Designing a minibinder against thialysine N-epsilon-acetyltransferase

This site on Caenorhabditis elegans thialysine N-epsilon-acetyltransferase mixes aromatic and aliphatic side chains with acids, bases and accessible backbone groups. A binder has to cover the nonpolar surface while giving hydrogen-bond partners to the polar groups it takes away from water. All structures and binding effects described here are computed predictions, not measurements.

Target sequence: MKNFEIVTVTPDHAEQLISMIHELAEFEKMKSSVVNTAEKLRKDIENKAVHGFIAFIGEEPAGMNLFYYAYSTWVGQYLHMEDLYIRPQFRRMGLARTLWKKLAELARDKGIVRLEWAVLDWNKNAIALYDTVDYVNLTKSEGWFTFRMDGAAINKFADE

Starting binder, 63 residues: RRVADLSPAERRELRETMRRHGIDADNPEAQEEMLQLQEAGEYYPTSSLLREAQRAIKRRFPQ

The two are predicted to dock like this:
Amino acid sequence: MKNFEIVTVTPDHAEQLISMIHELAEFEKMKSSVVNTAEKLRKDIENKAVHGFIAFIGEEPAGMNLFYYAYSTWVGQYLHMEDLYIRPQFRRMGLARTLWKKLAELARDKGIVRLEWAVLDWNKNAIALYDTVDYVNLTKSEGWFTFRMDGAAINKFADE
Amino acid sequence: RRVADLSPAERRELRETMRRHGIDADNPEAQEEMLQLQEAGEYYPTSSLLREAQRAIKRRFPQ
């Protein structure tokens, strides 16, 4: 039976994390640049802009959970889960739920009362995982829209 | 899997999903790429990378 070890992400994990991030980009045949690099990610971890947990089986990275602290003027600091990823060969070992639970334990231990994440509406297996806990779908129940302005739009507006 | 391996119900759902996201549901290449992305979702319960990959498909195959 394989055992996995989950550790807190450090800057020295940046290459392993980027490798897992890039696995999707190669899969999709996207020539689009993934903007993030190992060098940039290392600095972002050093500067505490992003945090995480990384799972290993032996010395092999098996999955990751990347998150950041955000702020609500109503509840104070909270956690946003940005990525939850399990490498294909390590699926069906409960690793996704275990990585996700580590984040919930961190929130509990810090007295944080809000943990947010997003999922694409067609990702039925991910939604089935999330259905195992109590959550609020903000889009359906509160009509809370998320708006994004990309770099070109940012520059245009800033230069007005 | 390939789009040819889908049942009629599965193909209908794929096309509905593509339309909902502004992707050309009648384009065979777009169908294959969207199916591959959906299968990749088994490894990425949550990730902005899936959203970015979907946006790349939409940019190449807009409805």

Each trial makes a substitution in the template, the best design so far, and is compared with it.

Trial 1. With L50H, the predicted association with the target seems to deteriorate. Leu50, in binder helix 3, lies against target Leu24 and Leu120. Histidine trades Leu24 for target Trp122, and binder Gly41 and Tyr44 lose hydrogen bonds, despite new contacts elsewhere. A polar ring probably fits poorly between these leucines. Leu50 stays.

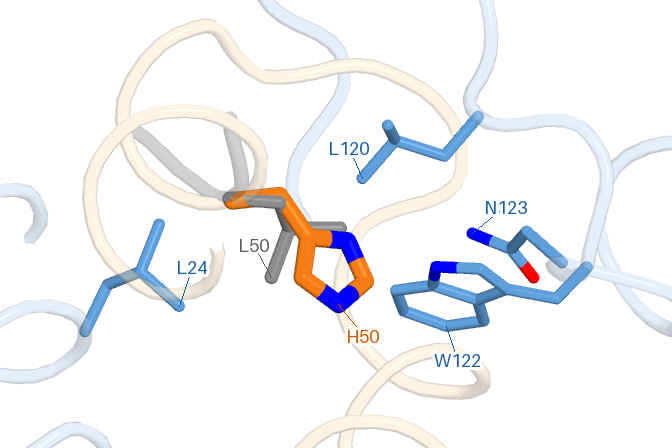
L50H with target Leu24, Leu120 and Trp122, showing the old side chain in gray, the new one in orange and target residues in blue. Only one of the repeated predictions is pictured each time, with dashes for its possible hydrogen bonds; only those that persist from model to model count as bonds in the text.

Trial 2. Under A53W, the computed affinity barely moves. Ala53 in binder helix 3 touches target Met30. Tryptophan also reaches target Phe27, but the backbone of binder Thr46 loses its hydrogen bond to target Tyr130. Gain and loss may cancel, and alanine stays.

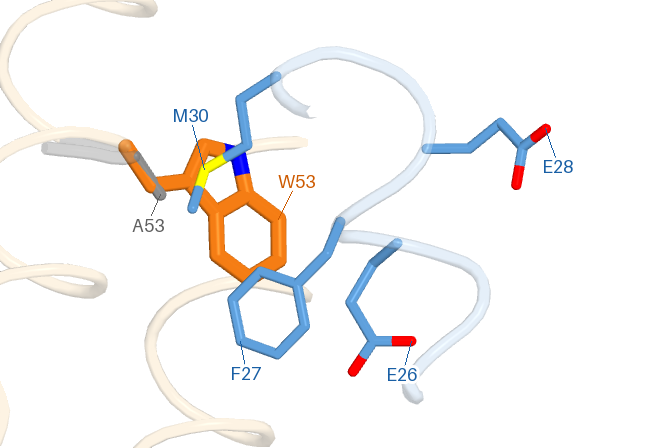
A53W with target Phe27 and Met30.

Trial 3. The binder with Q36F is predicted to be a hit comparable to the template. Gln36 in binder helix 2 has no consistent partner, whereas phenylalanine meets target Phe27. The aromatic pairing brings no evident benefit and is not adopted.

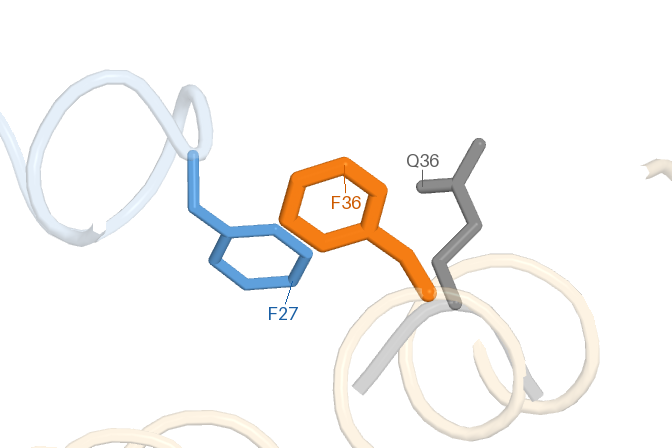
Q36F with target Phe27.

Trial 4. With Q36K, the modelled binder appears to bind about as tightly. Replacing the same unengaged glutamine, lysine only grazes target Glu26 and forms no salt bridge. This position seems peripheral, and Gln36 remains.

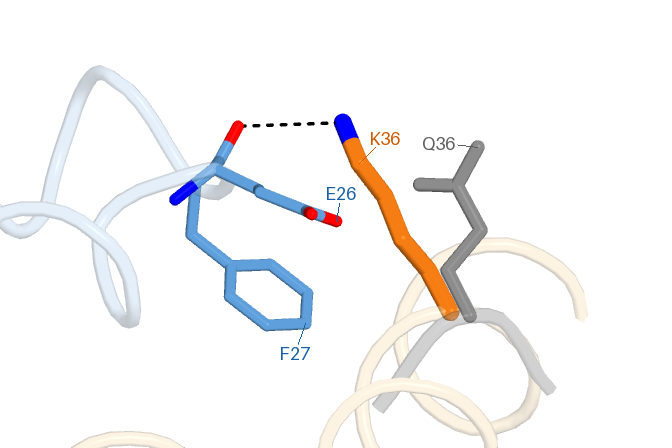
Q36K with target Glu26 and Phe27.

Trial 5. Swap in T17V and the design is expected to bind much like the template. Threonine and the similarly shaped valine both rest on target Trp122 from binder helix 1, suggesting that the hydroxyl is dispensable. The template keeps Thr17.

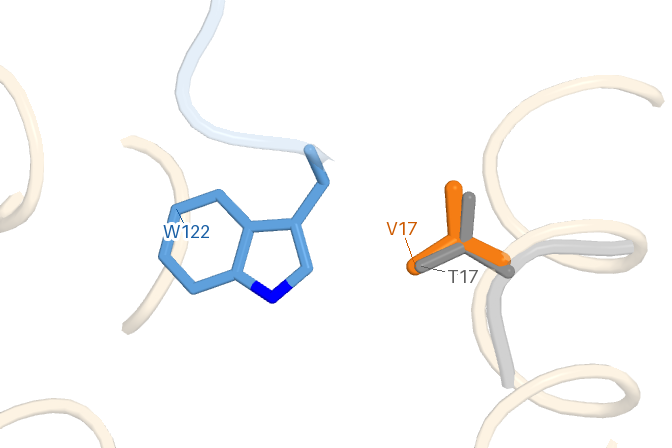
T17V with target Trp122.

Trial 6. With R51K, the predicted association seems to hold. Arg51 in binder helix 3 sits near another positive charge, target Arg148. Lysine avoids that close approach and just brushes target Leu120. It is still positive, which may limit any relief, and it is not adopted.

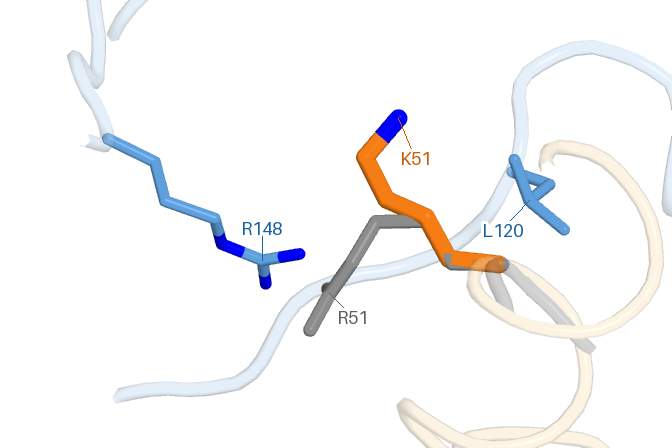
R51K with target Leu120 and Arg148.

Trial 7. Under P45Y, the computed affinity moves upward. Pro45, in the binder loop between helices 2 and 3, contacts target Leu84 and Ala126. Tyrosine keeps these, extends to target Ala96, Asn125 and Leu129, and hydrogen-bonds to Asn125. Its backbone also pairs with that of Leu84, although the loop's backbone bonds to target Tyr130 disappear. Fuller packing and the amide hydrogen that proline lacks could both help. This design becomes the template.

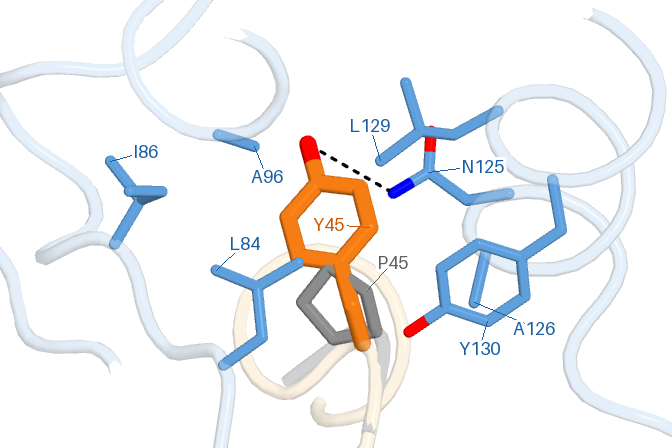
P45Y with target Leu84, Ala96, Asn125, Ala126 and Leu129.

Trial 8. The binder with L50E is a weaker predicted hit than the template. Glutamate still touches target Leu120 and hydrogen-bonds to target Asn123, but gives up target Leu24. As with histidine, binder Gly41 and Tyr44 lose hydrogen bonds, so leucine's nonpolar packing may help seat that stretch. Leu50 is retained.

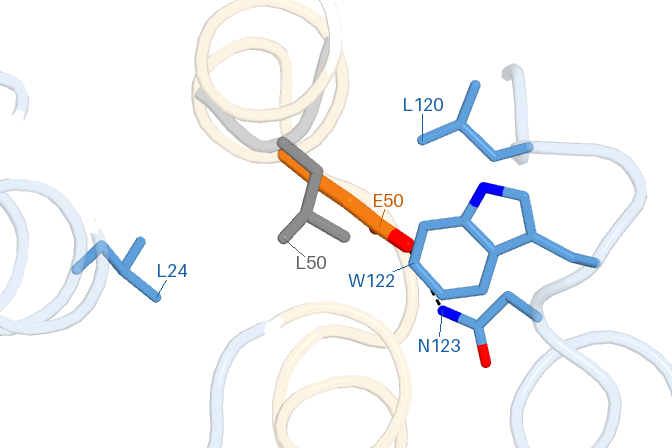
L50E with target Leu24, Leu120 and Asn123.

Trial 9. With G41N, the modelled binder appears to bind less tightly. Gly41, late in binder helix 2, hydrogen-bonds through its backbone to target Asn123. Asparagine merely skims target Trp122, Asn123 and Asn125, while binder Tyr45 gains backbone bonds but loses its bond to Asn125. There may be too little room for a side chain, and glycine stays.

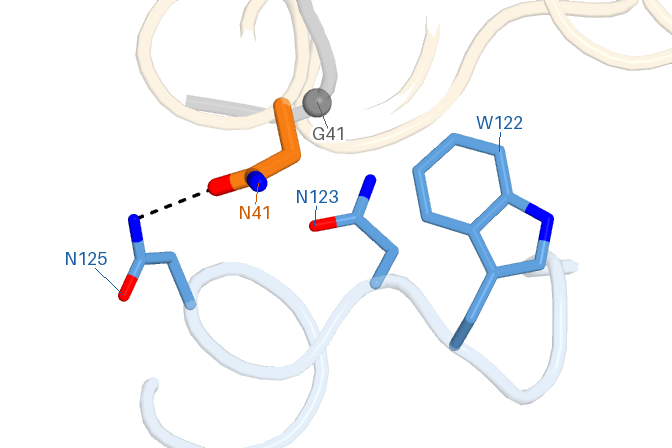
G41N with target Trp122, Asn123 and Asn125.

Trial 10. Swap in E13D and predicted binding ends up level with the template. Either acid forms a salt bridge from binder helix 1 to target Lys124, so the shorter reach seems tolerated. Glu13 remains.

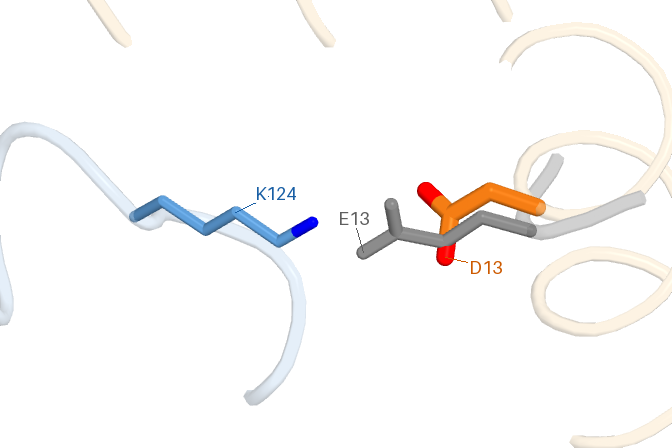
E13D with target Lys124.

Trial 11. With L49P, the computed association seems to deteriorate. Leu49, early in binder helix 3, nestles against target Ile21 and Leu24, and proline keeps only Leu24. Neighbouring residues gain contacts, but binder Gly41 loses its bond to target Asn123. Proline's short, rigid ring probably covers this patch less well and may shift the helix. Leu49 stays.

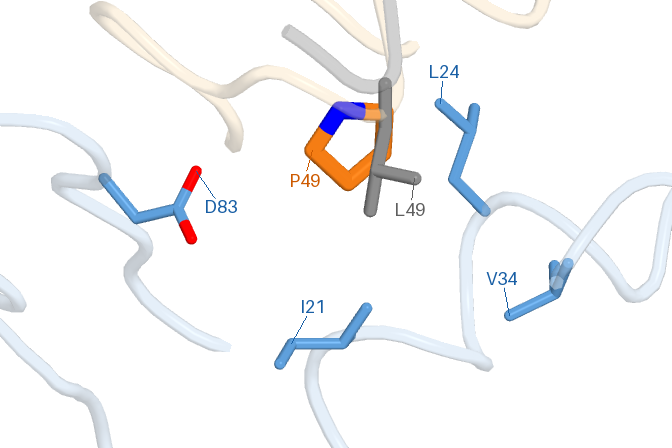
L49P with target Ile21, Leu24 and Asp83.

Trial 12. Under Y43S, the predicted affinity moves upward. Tyr43, ending binder helix 2, lies against target Tyr85, Pro88 and Arg91 and pairs backbone to backbone with target Ile86. Serine keeps the pairing and the Tyr85 contact, and adds hydrogen bonds to the Ile86 backbone and to Arg91. A hydroxyl close to the main chain apparently suits these polar groups better than a ring. The template now carries Y43S/P45Y.

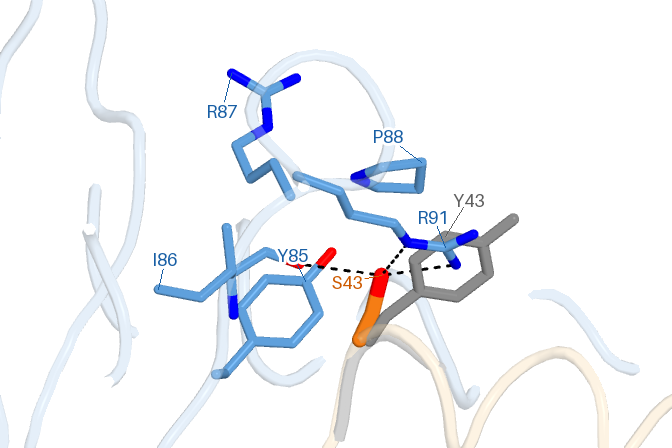
Y43S with target Tyr85, Ile86, Pro88 and Arg91.

Trial 13. The binder with G41T is predicted to be a far weaker hit than the template. Threonine presses on target Trp122 and Asn123 without glycine's backbone hydrogen bond. Binder Glu42 leaves target Asn125 for salt bridges with target Arg91 and Arg92, and binder Ser43 loses its bond to Arg91. Added bulk again seems to disturb a close approach. Gly41 is kept.

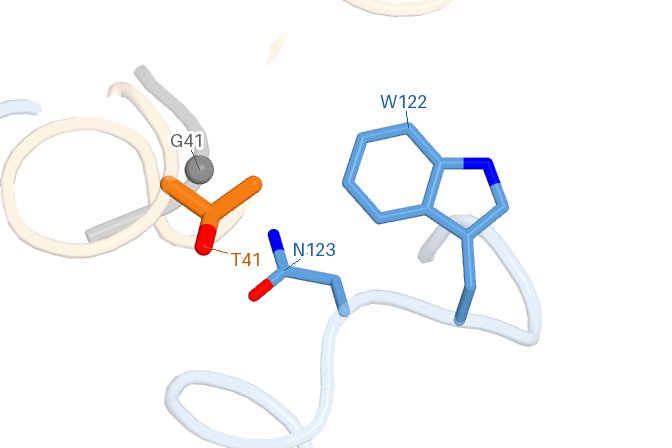
G41T with target Trp122 and Asn123.

Trial 14. With T46L, the modelled binder appears to bind less tightly. Thr46 in the binder loop hydrogen-bonds to target Tyr130 and the backbone of target Ala118. Leucine preserves the backbone pairing with target Leu84 and contacts target Met81, Glu82, Asp83, Trp117 and Ala118. That packing apparently cannot repay the loss of the hydroxyl's bonds and of binder Gly41's bond to target Asn123. Thr46 stays.

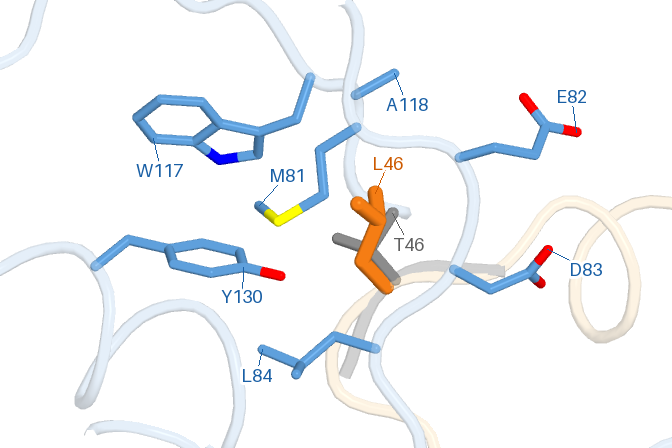
T46L with target Met81, Leu84, Trp117, Ala118 and Tyr130.

Trial 15. Swap in Y44R and the design is expected to bind much like the template. Tyr44 in the binder loop lies against target Leu24 and Tyr85 and hydrogen-bonds to the target backbone at Met20 and Leu24. Arginine keeps the packing, bonds to that backbone at Met20 and Ile21, and forms a salt bridge with target Asp83. Binder Ser43 loses its bond to target Arg91, perhaps offsetting the gains. Tyr44 remains.

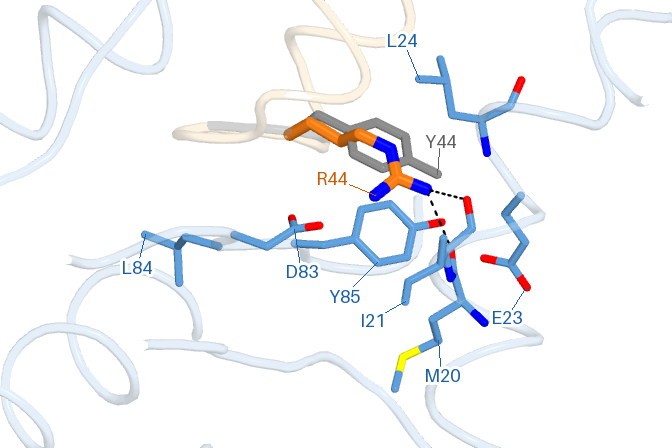
Y44R with target Met20, Ile21, Leu24, Asp83 and Tyr85.

Trial 16. With Y44Q, the predicted association seems to weaken. Glutamine keeps the contact with target Tyr85 and the backbone bond to target Asn123, but no longer engages target Met20 or Leu24. Binder Ser43 and Ser47 also lose hydrogen bonds. Unlike tyrosine and arginine, glutamine is probably too short to reach the target helix, and it is not adopted.

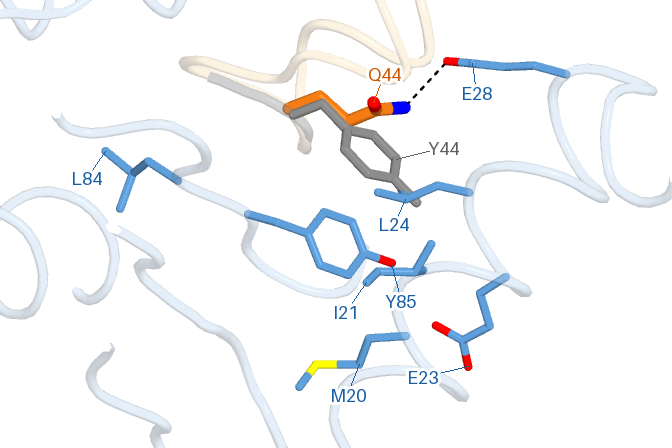
Y44Q with target Met20, Leu24 and Tyr85.

Trial 17. Under E42M, the computed affinity is essentially unchanged. Like Glu42 in binder helix 2, methionine lies along target Arg91 and Asn125 and bonds to Asn125 through its backbone. The charge therefore seems unnecessary. The template keeps Glu42.

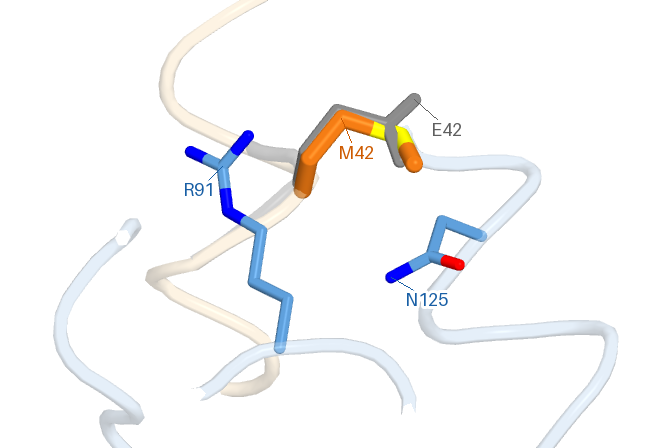
E42M with target Arg91 and Asn125.

The best design is Y43S/P45Y. It is predicted to bind far better than the start, and its interface is modelled with confidence.

Final sequence: RRVADLSPAERRELRETMRRHGIDADNPEAQEEMLQLQEAGESYYTSSLLREAQRAIKRRFPQ

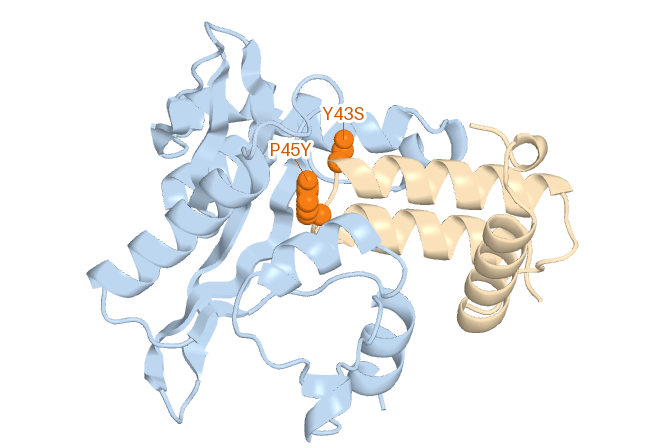
The final complex, with the target in pale blue, the binder in pale orange and the Y43S/P45Y side chains as orange spheres.

The predictions favor an interface built around binder positions 41 to 46. Glycine at 41 allows a backbone bond to target Asn123, and serine at 43 offers a small hydroxyl to target Ile86 and Arg91. Position 44 suits a long hydrogen-bond donor, tyrosine or arginine, that reaches the target backbone near Met20. Tyrosine at 45 fills the space among target Leu84, Ala96 and Leu129, and threonine at 46 bonds to target Ala118 and Tyr130. Beyond this stretch, leucines at 49 and 50 cover target Ile21, Leu24 and Leu120.

The same predictions argue against bulk at binder position 41, a shorter side chain like glutamine at 44, leucine at 46, proline at 49 and polar residues at 50. Positions 13, 17, 36, 42, 51 and 53 tolerate the substitutions tried, but neither extra aromatic contact nor conservative swaps there improve predicted binding.